A nanobody against a bacterial DUF1508 domain-containing protein

Target sequence: MENPKFELYKSSANSQYYFRLKAVNGKITLSSEGYIAKQSCKDGIASVKQNAPDEQRFERRQNNGSYTFVLKARNGEIIGRSQSYTSPASRDTGIDSVKEDAPNATVDDLC

Starting nanobody: QVQLQESGGGLVQPGGSLRLSCAASGTILSEFFGGWYRQAPGKERELVASIDPDGYTDYAESVEGRFTISRDNVKNTLYLQMNSLKPEDTAMYYCRDEHHDSWGQGTQVTVSS

The predicted pose of the binder on its target:
């Protein structure tokens, strides 16, 4: 029903800025670390859009009985991280969602 | 800065129920992915249930239909309702916030007759 989107928001807990990518069904497929400056968070979104089409930028992980992935910029910096999945199949579906959604997702500034 | 305090474990008979709680401070659980993990003796820790900021949930196959994860945003507390408990559910249970890689002391659940 909805288009995929980034939501940009400011955390009430620590006053830092975060983004998250939502698929059309509303599920969050990628989340950022906190940014002190709003512009840095916007730059992070731009970096996700640039890097998400490249399969080589995704690193699959398995820790603490869960399956995750991170998305990296070319310099190796992590620019987004997944939720924890209970199976590798659902983790891989999440990767595919980010690859397809991020490049053209709109940005909803909730600040 | 982030503190997560698990509680609600105990000794229960097979078929019984328990509700685990995870009180959080220094973070807002409704902003991040939350999860319940368990670790039985001699086994690796495993994710059993998760909830995202919008309330979407997921469960490990071994607990689906018996366990329910939920969150109270006013109290900033994560819950795990465990029904139809089996001896194989015996473990130390932990909660975790996706952006804070810390573990609490956990709460022990023991299911035996």
């Amino acid at each position: 029903m909805e288009n995929p989107k980034f939501e940009l928001y400011k955390s009430s807990a620590n006053s830092q800025y975060y983004f998250r990518l939502k698929a059309v069904n509303g599920k969050i497929t990628l989340s950022s670390e906190g940014y002190i400056a709003k512009q840095s968070c916007k730059d992070g979104i731009a970096s996700v859009k640039q890097n998400a089409p490249d399969e080589q930028r995704f690193e699959r992980r398995q820790n603490n009985g869960s399956y995750t992935f991170v998305l990296k910029a070319r310099n190796g910096e992590i620019i987004g991280r997944s939720q924890s999945y209970t199976s590798p199949a659902s983790r891989d579906t999440g990767i595919d969602s980010v690859k397809e959604d991020a490049p053209n997702a709109t940005v909803d500034d909730l600040c | 800065q982030v503190q997560l305090q698990e509680s609600g474990g105990g000794l229960v008979q097979p078929g019984g129920s328990l509700r685990l709680s995870c009180a959080a401070s220094g973070t807002i659980l409704s902003e991040f992915f939350g999860g319940w993990y368990r670790q039985a003796p001699g086994k690796e820790r495993e994710l059993v249930a998760s909830i995202d900021p919008d309330g979407y949930t997921d469960y490990a196959e071994s607990v689906e239909g018996r366990f329910t994860i939920s969150r109270d945003n006013v109290k900033n507390t994560l819950y795990l309702q465990m029904n139809s408990l089996k001896p194989e559910d015996t473990a130390m249970y932990y909660c975790r916030d996706e952006h804070h890689d810390s573990w609490g002391q956990g709460t022990q659940v023991t299911v035996s007759s």

The starting design meets the target with all three CDR loops and part of its framework, with residues numbered sequentially along each chain. In CDR1, binder I28, E31, F32 and F33 lie against target Y9, S11, S12, A13, Y18 and Q83. In CDR2, binder P53, D54 and Y56 cover target K22 and N25 to I28, while binder D58 hydrogen-bonds to target T86. Framework Y37, R45 and L47 meet target N64 to S66, S84 and T86, and H99 of CDR3 rests on target E33.

All structures here are predictions, and every effect on binding is computed from their interfaces, not measured. Each variant is built on, and compared with, the best design so far. Residues belong to the binder unless marked as the target's.

Variant 1. Q: S50 in CDR2 grazes target S84, and H99 lies against target E33. What do S50V and H99M do?

A: They are predicted to improve binding, and both are kept. V50 still grazes target S84, M99 brushes target S31 and S32, and L47 now packs against target Y85. Nonpolar side chains may fit these margins better, though neither replacement is tested alone.

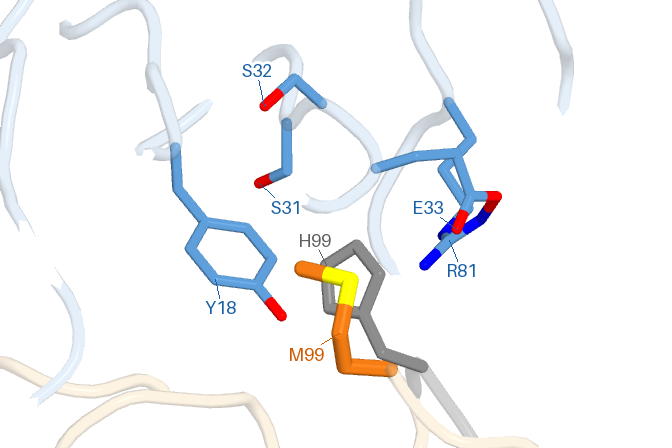
H99M near target S31, S32 and E33, with the old side chain gray, the new one orange and target residues blue. In every panel, a dashed line is a polar contact in that particular model; the discussion ignores those that don't recur across predictions.

Variant 2. Q: Y59 in CDR2 just reaches target T86, and E98 in CDR3 hydrogen-bonds to target S84. How do Y59F and E98L fare?

A: The variant scores far below the best design so far. The F59 backbone bonds to target T86, but L98 cannot hydrogen-bond through its side chain, and L47 leaves target Y85. Removing polar groups beside a hydroxyl-rich surface may be costly.

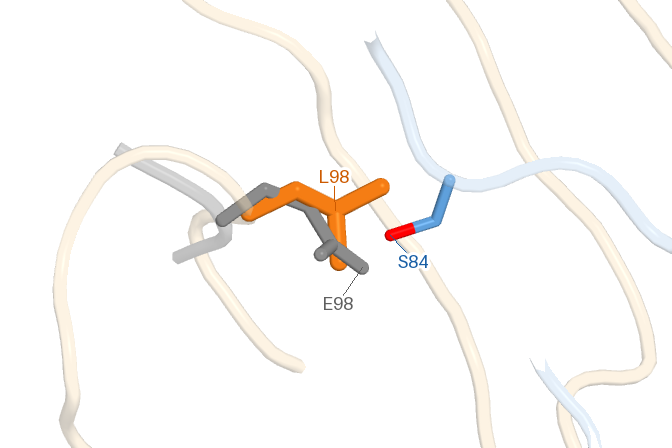
E98L beside target S84.

Variant 3. Q: F33 packs against target I28 and Q83, while M99 skims target S31 and S32. What follows from F33W and M99I?

A: Predicted binding is about unchanged, and neither is kept. W33 spreads over target I28 to S31, S82 and Q83, I99 sits much as methionine did, and binder I28 loses target S12. Gains and losses may cancel.

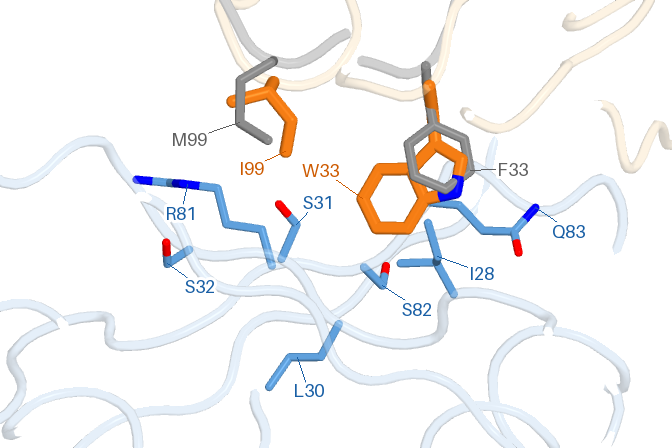
F33W and M99I with target I28, L30, S31, S32 and R81 to Q83.

Variant 4. Q: E31 hydrogen-bonds to target S11 and S12, and Y59 grazes target T86. What is the effect of E31F with Y59D?

A: The pair is predicted to impair binding. F31 finds no stable contact, neighbouring I28 and F32 lose target S12 and Y18, and D59 still grazes target T86. A phenyl ring cannot replace the carboxylate's hydrogen bonds, which probably loosens CDR1.

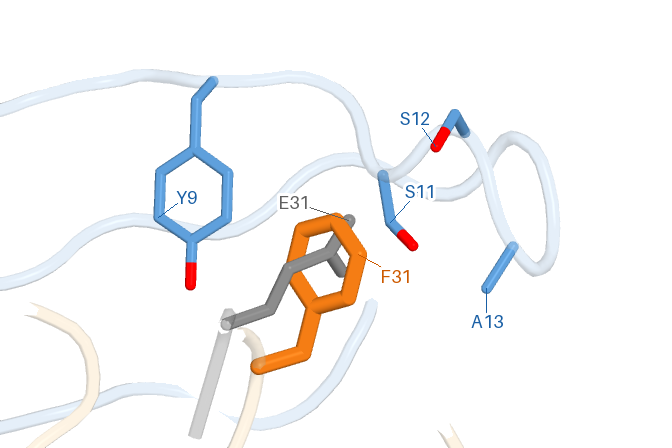
E31F near target Y9, S11, S12 and A13.

Variant 5. Q: V50 lightly touches target S84, R96 in CDR3 target N64, S66 and S84, and M99 target S31 and S32. What about V50T, R96F and M99S?

A: This variant is predicted to bind far worse. The nanobody shifts position: F96 meets target A13, the S99 backbone bonds to target R20, T50 loses contact, and R45 loses its backbone bond to target G65. The old residues may have helped seat the binder despite their light contacts.

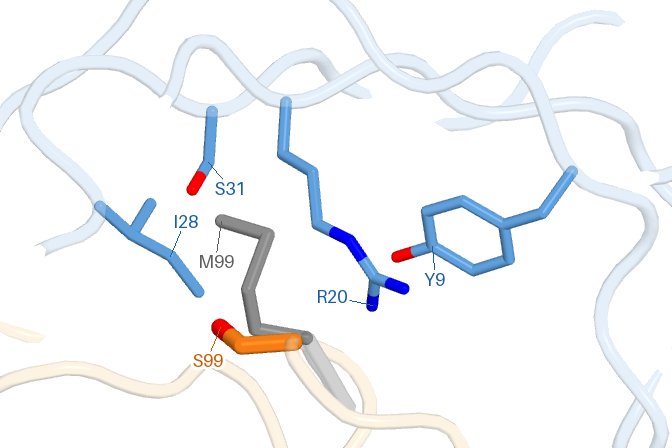
M99S near target Y9, R20, I28 and S31, with the old binder laid onto the new pose.

Variant 6. Q: P53 packs against target I28, and M99 brushes target S31 and S32. How does the design respond to P53Y and M99A?

A: Binding is predicted to be much weaker. No reliable placement emerges, so contacts cannot explain the result. Proline may be needed to shape CDR2, or alanine may be too small at 99.

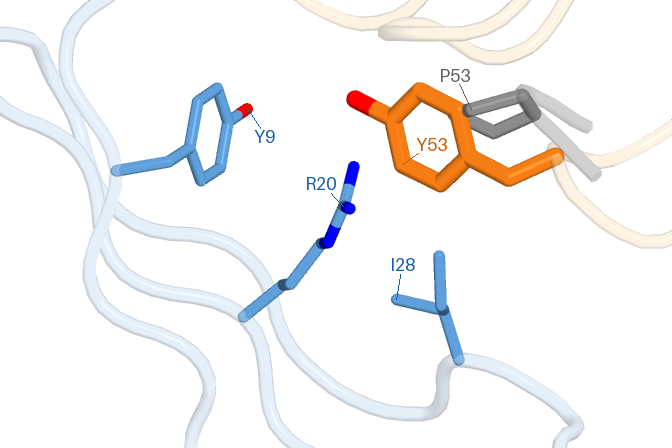
P53Y with target Y9, R20 and I28.

Variant 7. Q: F33 rests on target I28 and Q83, while T57 in CDR2 has no regular contact. What happens with F33W and T57A?

A: The variant is predicted to bind more tightly, and both replacements carry forward. W33 adds target L30, S31 and S82. A57 touches nothing, but adjacent D58 gains a salt bridge to target K27 and a hydrogen bond to target Q83, and M99 packs against target Y18. The broad indole probably covers this patch better, yet it brought no net gain in variant 3, so keeping M99 or adding A57 may also matter.

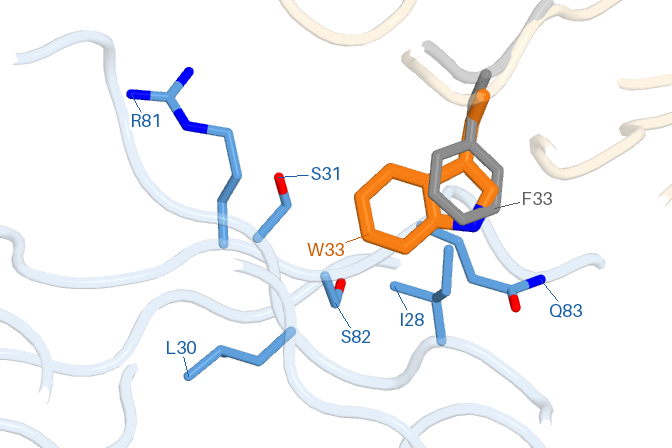
F33W with target I28, L30, S31 and R81 to Q83.

Variant 8. Q: W33 spans target I28, L30, S31, S82 and Q83, and D54 forms a salt bridge with target K22. What do W33L and D54S bring?

A: They are predicted to impair binding severely. L33 retains only target Q83, S54 trades the salt bridge for a bond to the target G26 backbone, and D58 loses target K27 and Q83. Reduced packing and lost charge pairs probably both contribute.

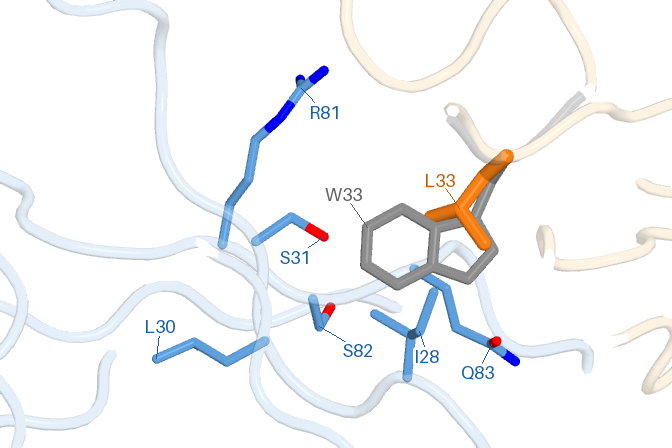
W33L with target I28, L30, S31 and R81 to Q83.

Variant 9. Q: In CDR2, V50 grazes target Q83 and S84, D52 grazes target K27 and I28, and Y56 packs against target K27. How do V50F, D52L and Y56F compare?

A: Together they score far below the best design so far, with no dependable pose. Crowding at 50 or lost polarity near the target's lysines is plausible, but there are no trustworthy contacts to check.

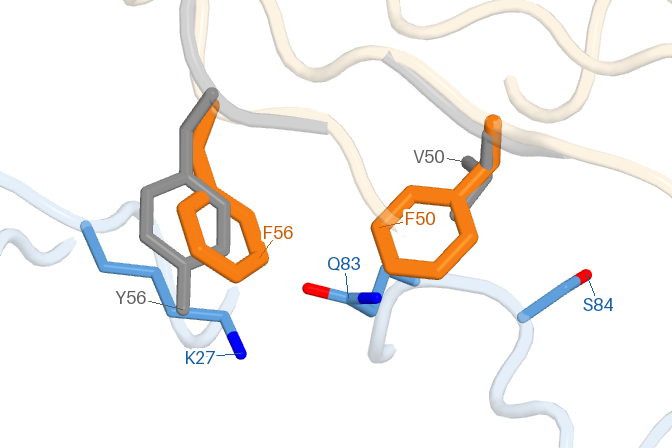
V50F and Y56F near target K27, Q83 and S84, with the variant laid onto the earlier design's pose.

Variant 10. Q: T27 in CDR1 just reaches target A13, and H100 in CDR3 has no lasting contact. What comes of T27M and H100Y?

A: The variant is predicted to bind worse. M27 loses contact, although Y100 hydrogen-bonds to target N14 and Y37 to target S66. These contacts do not explain the decline.

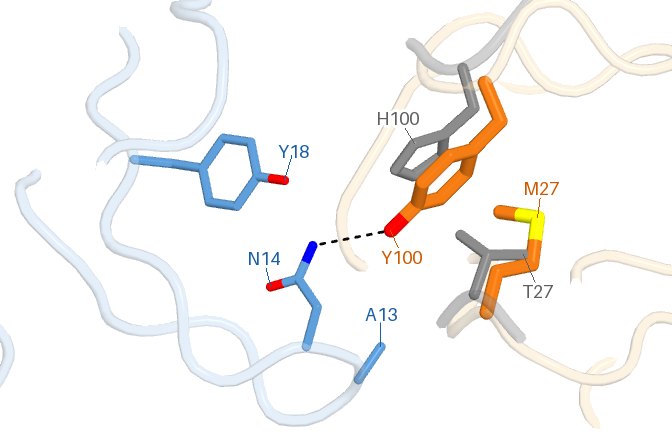
H100Y and T27M near target A13, N14 and Y18.

Variant 11. Q: T27 grazes target A13, and D52 lies beside target K27 and I28. What do T27N and D52N do?

A: Predicted binding is far weaker. N27 brushes target S12 and N52 target G26 to I28, while D58 loses its salt bridge and W33 loses target L30. Negative charge at 52 may help hold CDR2 near target K27, though T27N could share the cost.

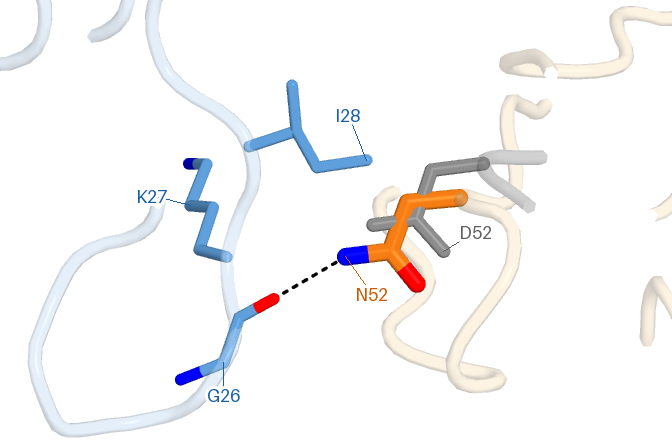
D52N beside target G26, K27 and I28.

Variant 12. Q: W33 covers the patch between target I28 and Q83, and Y56 lies against target K27. How do W33H and Y56Q fare?

A: This pair scores below the best design so far. H33 keeps only target I28 and Q83, and Q56 merely skims target N25 to K27. Both positions lose broad aromatic surface, the likely cause.

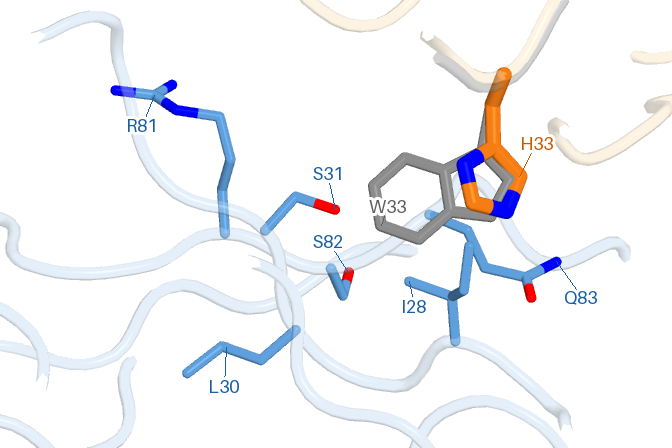
W33H with target I28, L30, S31 and R81 to Q83.

Variant 13. Q: E31 hydrogen-bonds to target Y9, S11 and S12, F32 packs against target Y18, and Y59 grazes target T86. What is the result of E31D, F32V and Y59T?

A: The variant is predicted to bind much worse. D31 only brushes target R20, V32 loses contact, T59 still grazes target T86, and D58 gives up target K27 and Q83. Aspartate keeps the charge but, like valine, may lack the reach.

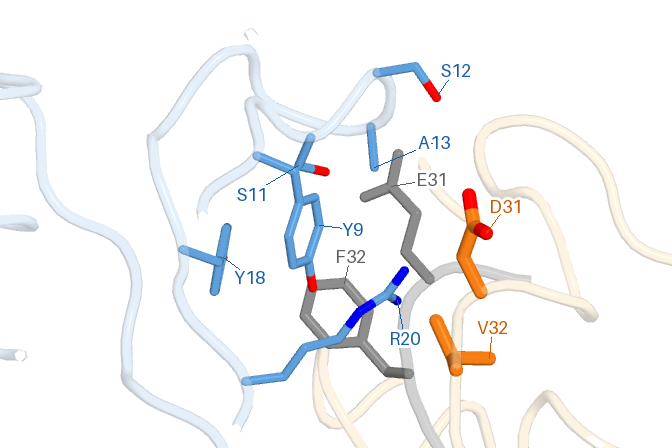
E31D and F32V near target Y9, S11 to A13, Y18 and R20.

Variant 14. Q: G26 in CDR1 has no stable contact, and E98 hydrogen-bonds to target S84. What about G26A and E98D?

A: The variant scores about level with the best design so far and is not kept. A26 stays clear of the target, and D98 only grazes target S84. That hydrogen bond thus seems dispensable, so the drop in variant 2 may reflect lost charge or Y59F instead.

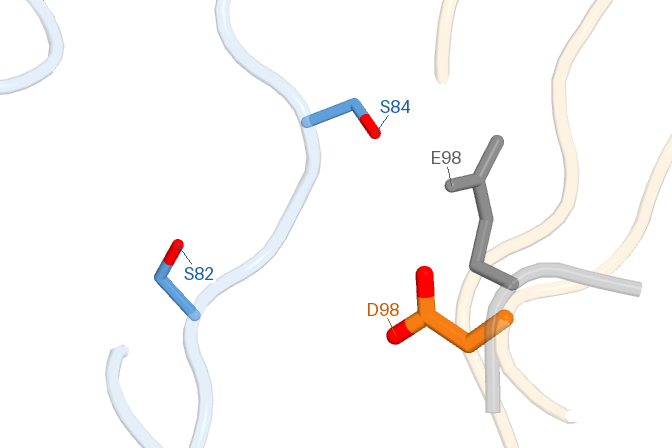
E98D near target S82 and S84.

Variant 15. Q: I28 packs against target S12 and A13, W33 spans the patch from target I28 to Q83, and R96 skims target N64, S66 and S84. What follows from I28M, W33L and R96H?

A: They are predicted to impair binding greatly. M28 keeps only target A13, L33 only target Q83, and H96 nothing steady. Leucine again seems too small at 33, although it is never tested alone.

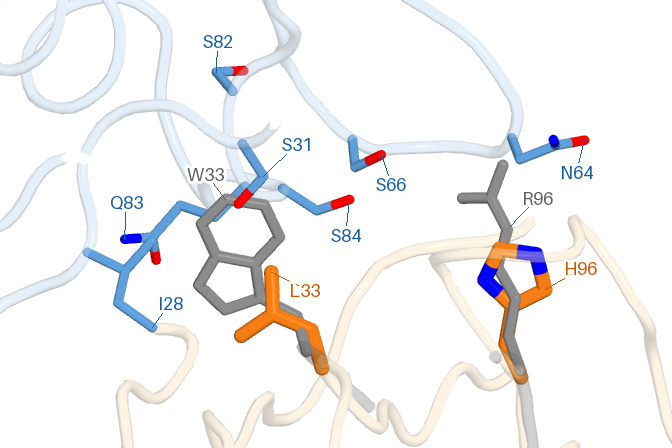
W33L and R96H with target I28, S31, N64, S66 and S82 to S84.

Variant 16. Q: G34 in CDR1 and H100 have no regular contacts, while D58 pairs with target K27 and Q83. What do G34S, D58E and H100N do?

A: The variant is predicted to bind better, and all three are kept. E58 preserves both interactions, S34 and N100 stay off the target, and R96 gains a hydrogen bond to target S84. Glutamate may reach its partners more comfortably, or the other replacements may settle the loops.

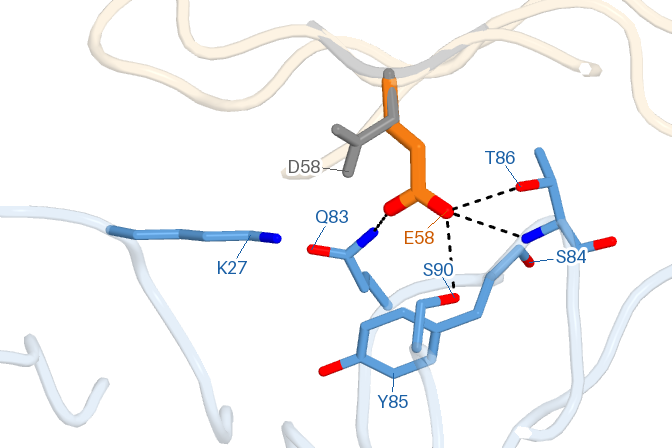
D58E with target K27, Q83 to T86 and S90.

Variant 16 is the best overall, with a confidently modelled interface and far better predicted binding than the start. It carries F33W, G34S, S50V, T57A, D58E, H99M and H100N.

Final sequence: QVQLQESGGGLVQPGGSLRLSCAASGTILSEFWSGWYRQAPGKERELVAVIDPDGYAEYAESVEGRFTISRDNVKNTLYLQMNSLKPEDTAMYYCRDEMNDSWGQGTQVTVSS

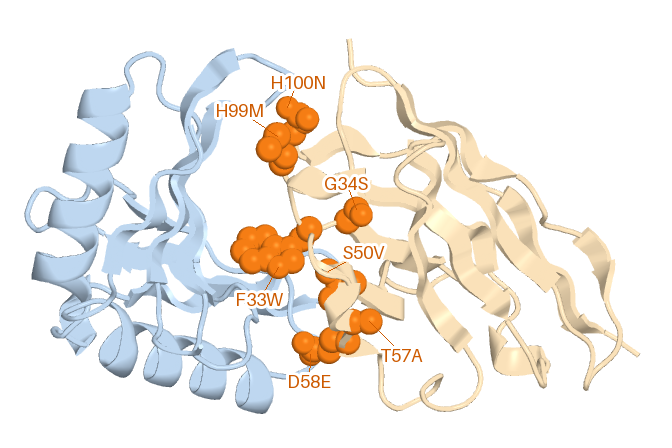
The final complex, with the target pale blue, the binder pale orange and side chains differing from the start as orange spheres.

Because replacements came in groups, each preference is an inference. The predictions favor a large aromatic at 33, tryptophan covering target I28, L30, S31, S82 and Q83. They favor acids facing the target's lysines: D54 for target K22, and E58, with D52 nearby, for target K27, against which Y56 also packs. Glutamate at 31 reaches target S11 and S12, flanked by nonpolar I28 and F32. Valine suits 50, proline 53 and methionine 99, while R96 and an acid at 98 suit target S84. Framework Y37, R45, L47 and W103 complete the interface at target N64 to S66 and S84 to T86.

The predictions argue against leucine or histidine at 33, shortening 31 and 32, removing the CDR2 acids, bulky rings at 50 or 53, and very small residues at 99. Every variant altering T27, Y59 or R96 also scores lower, so lightly touching residues should not be assumed free to change.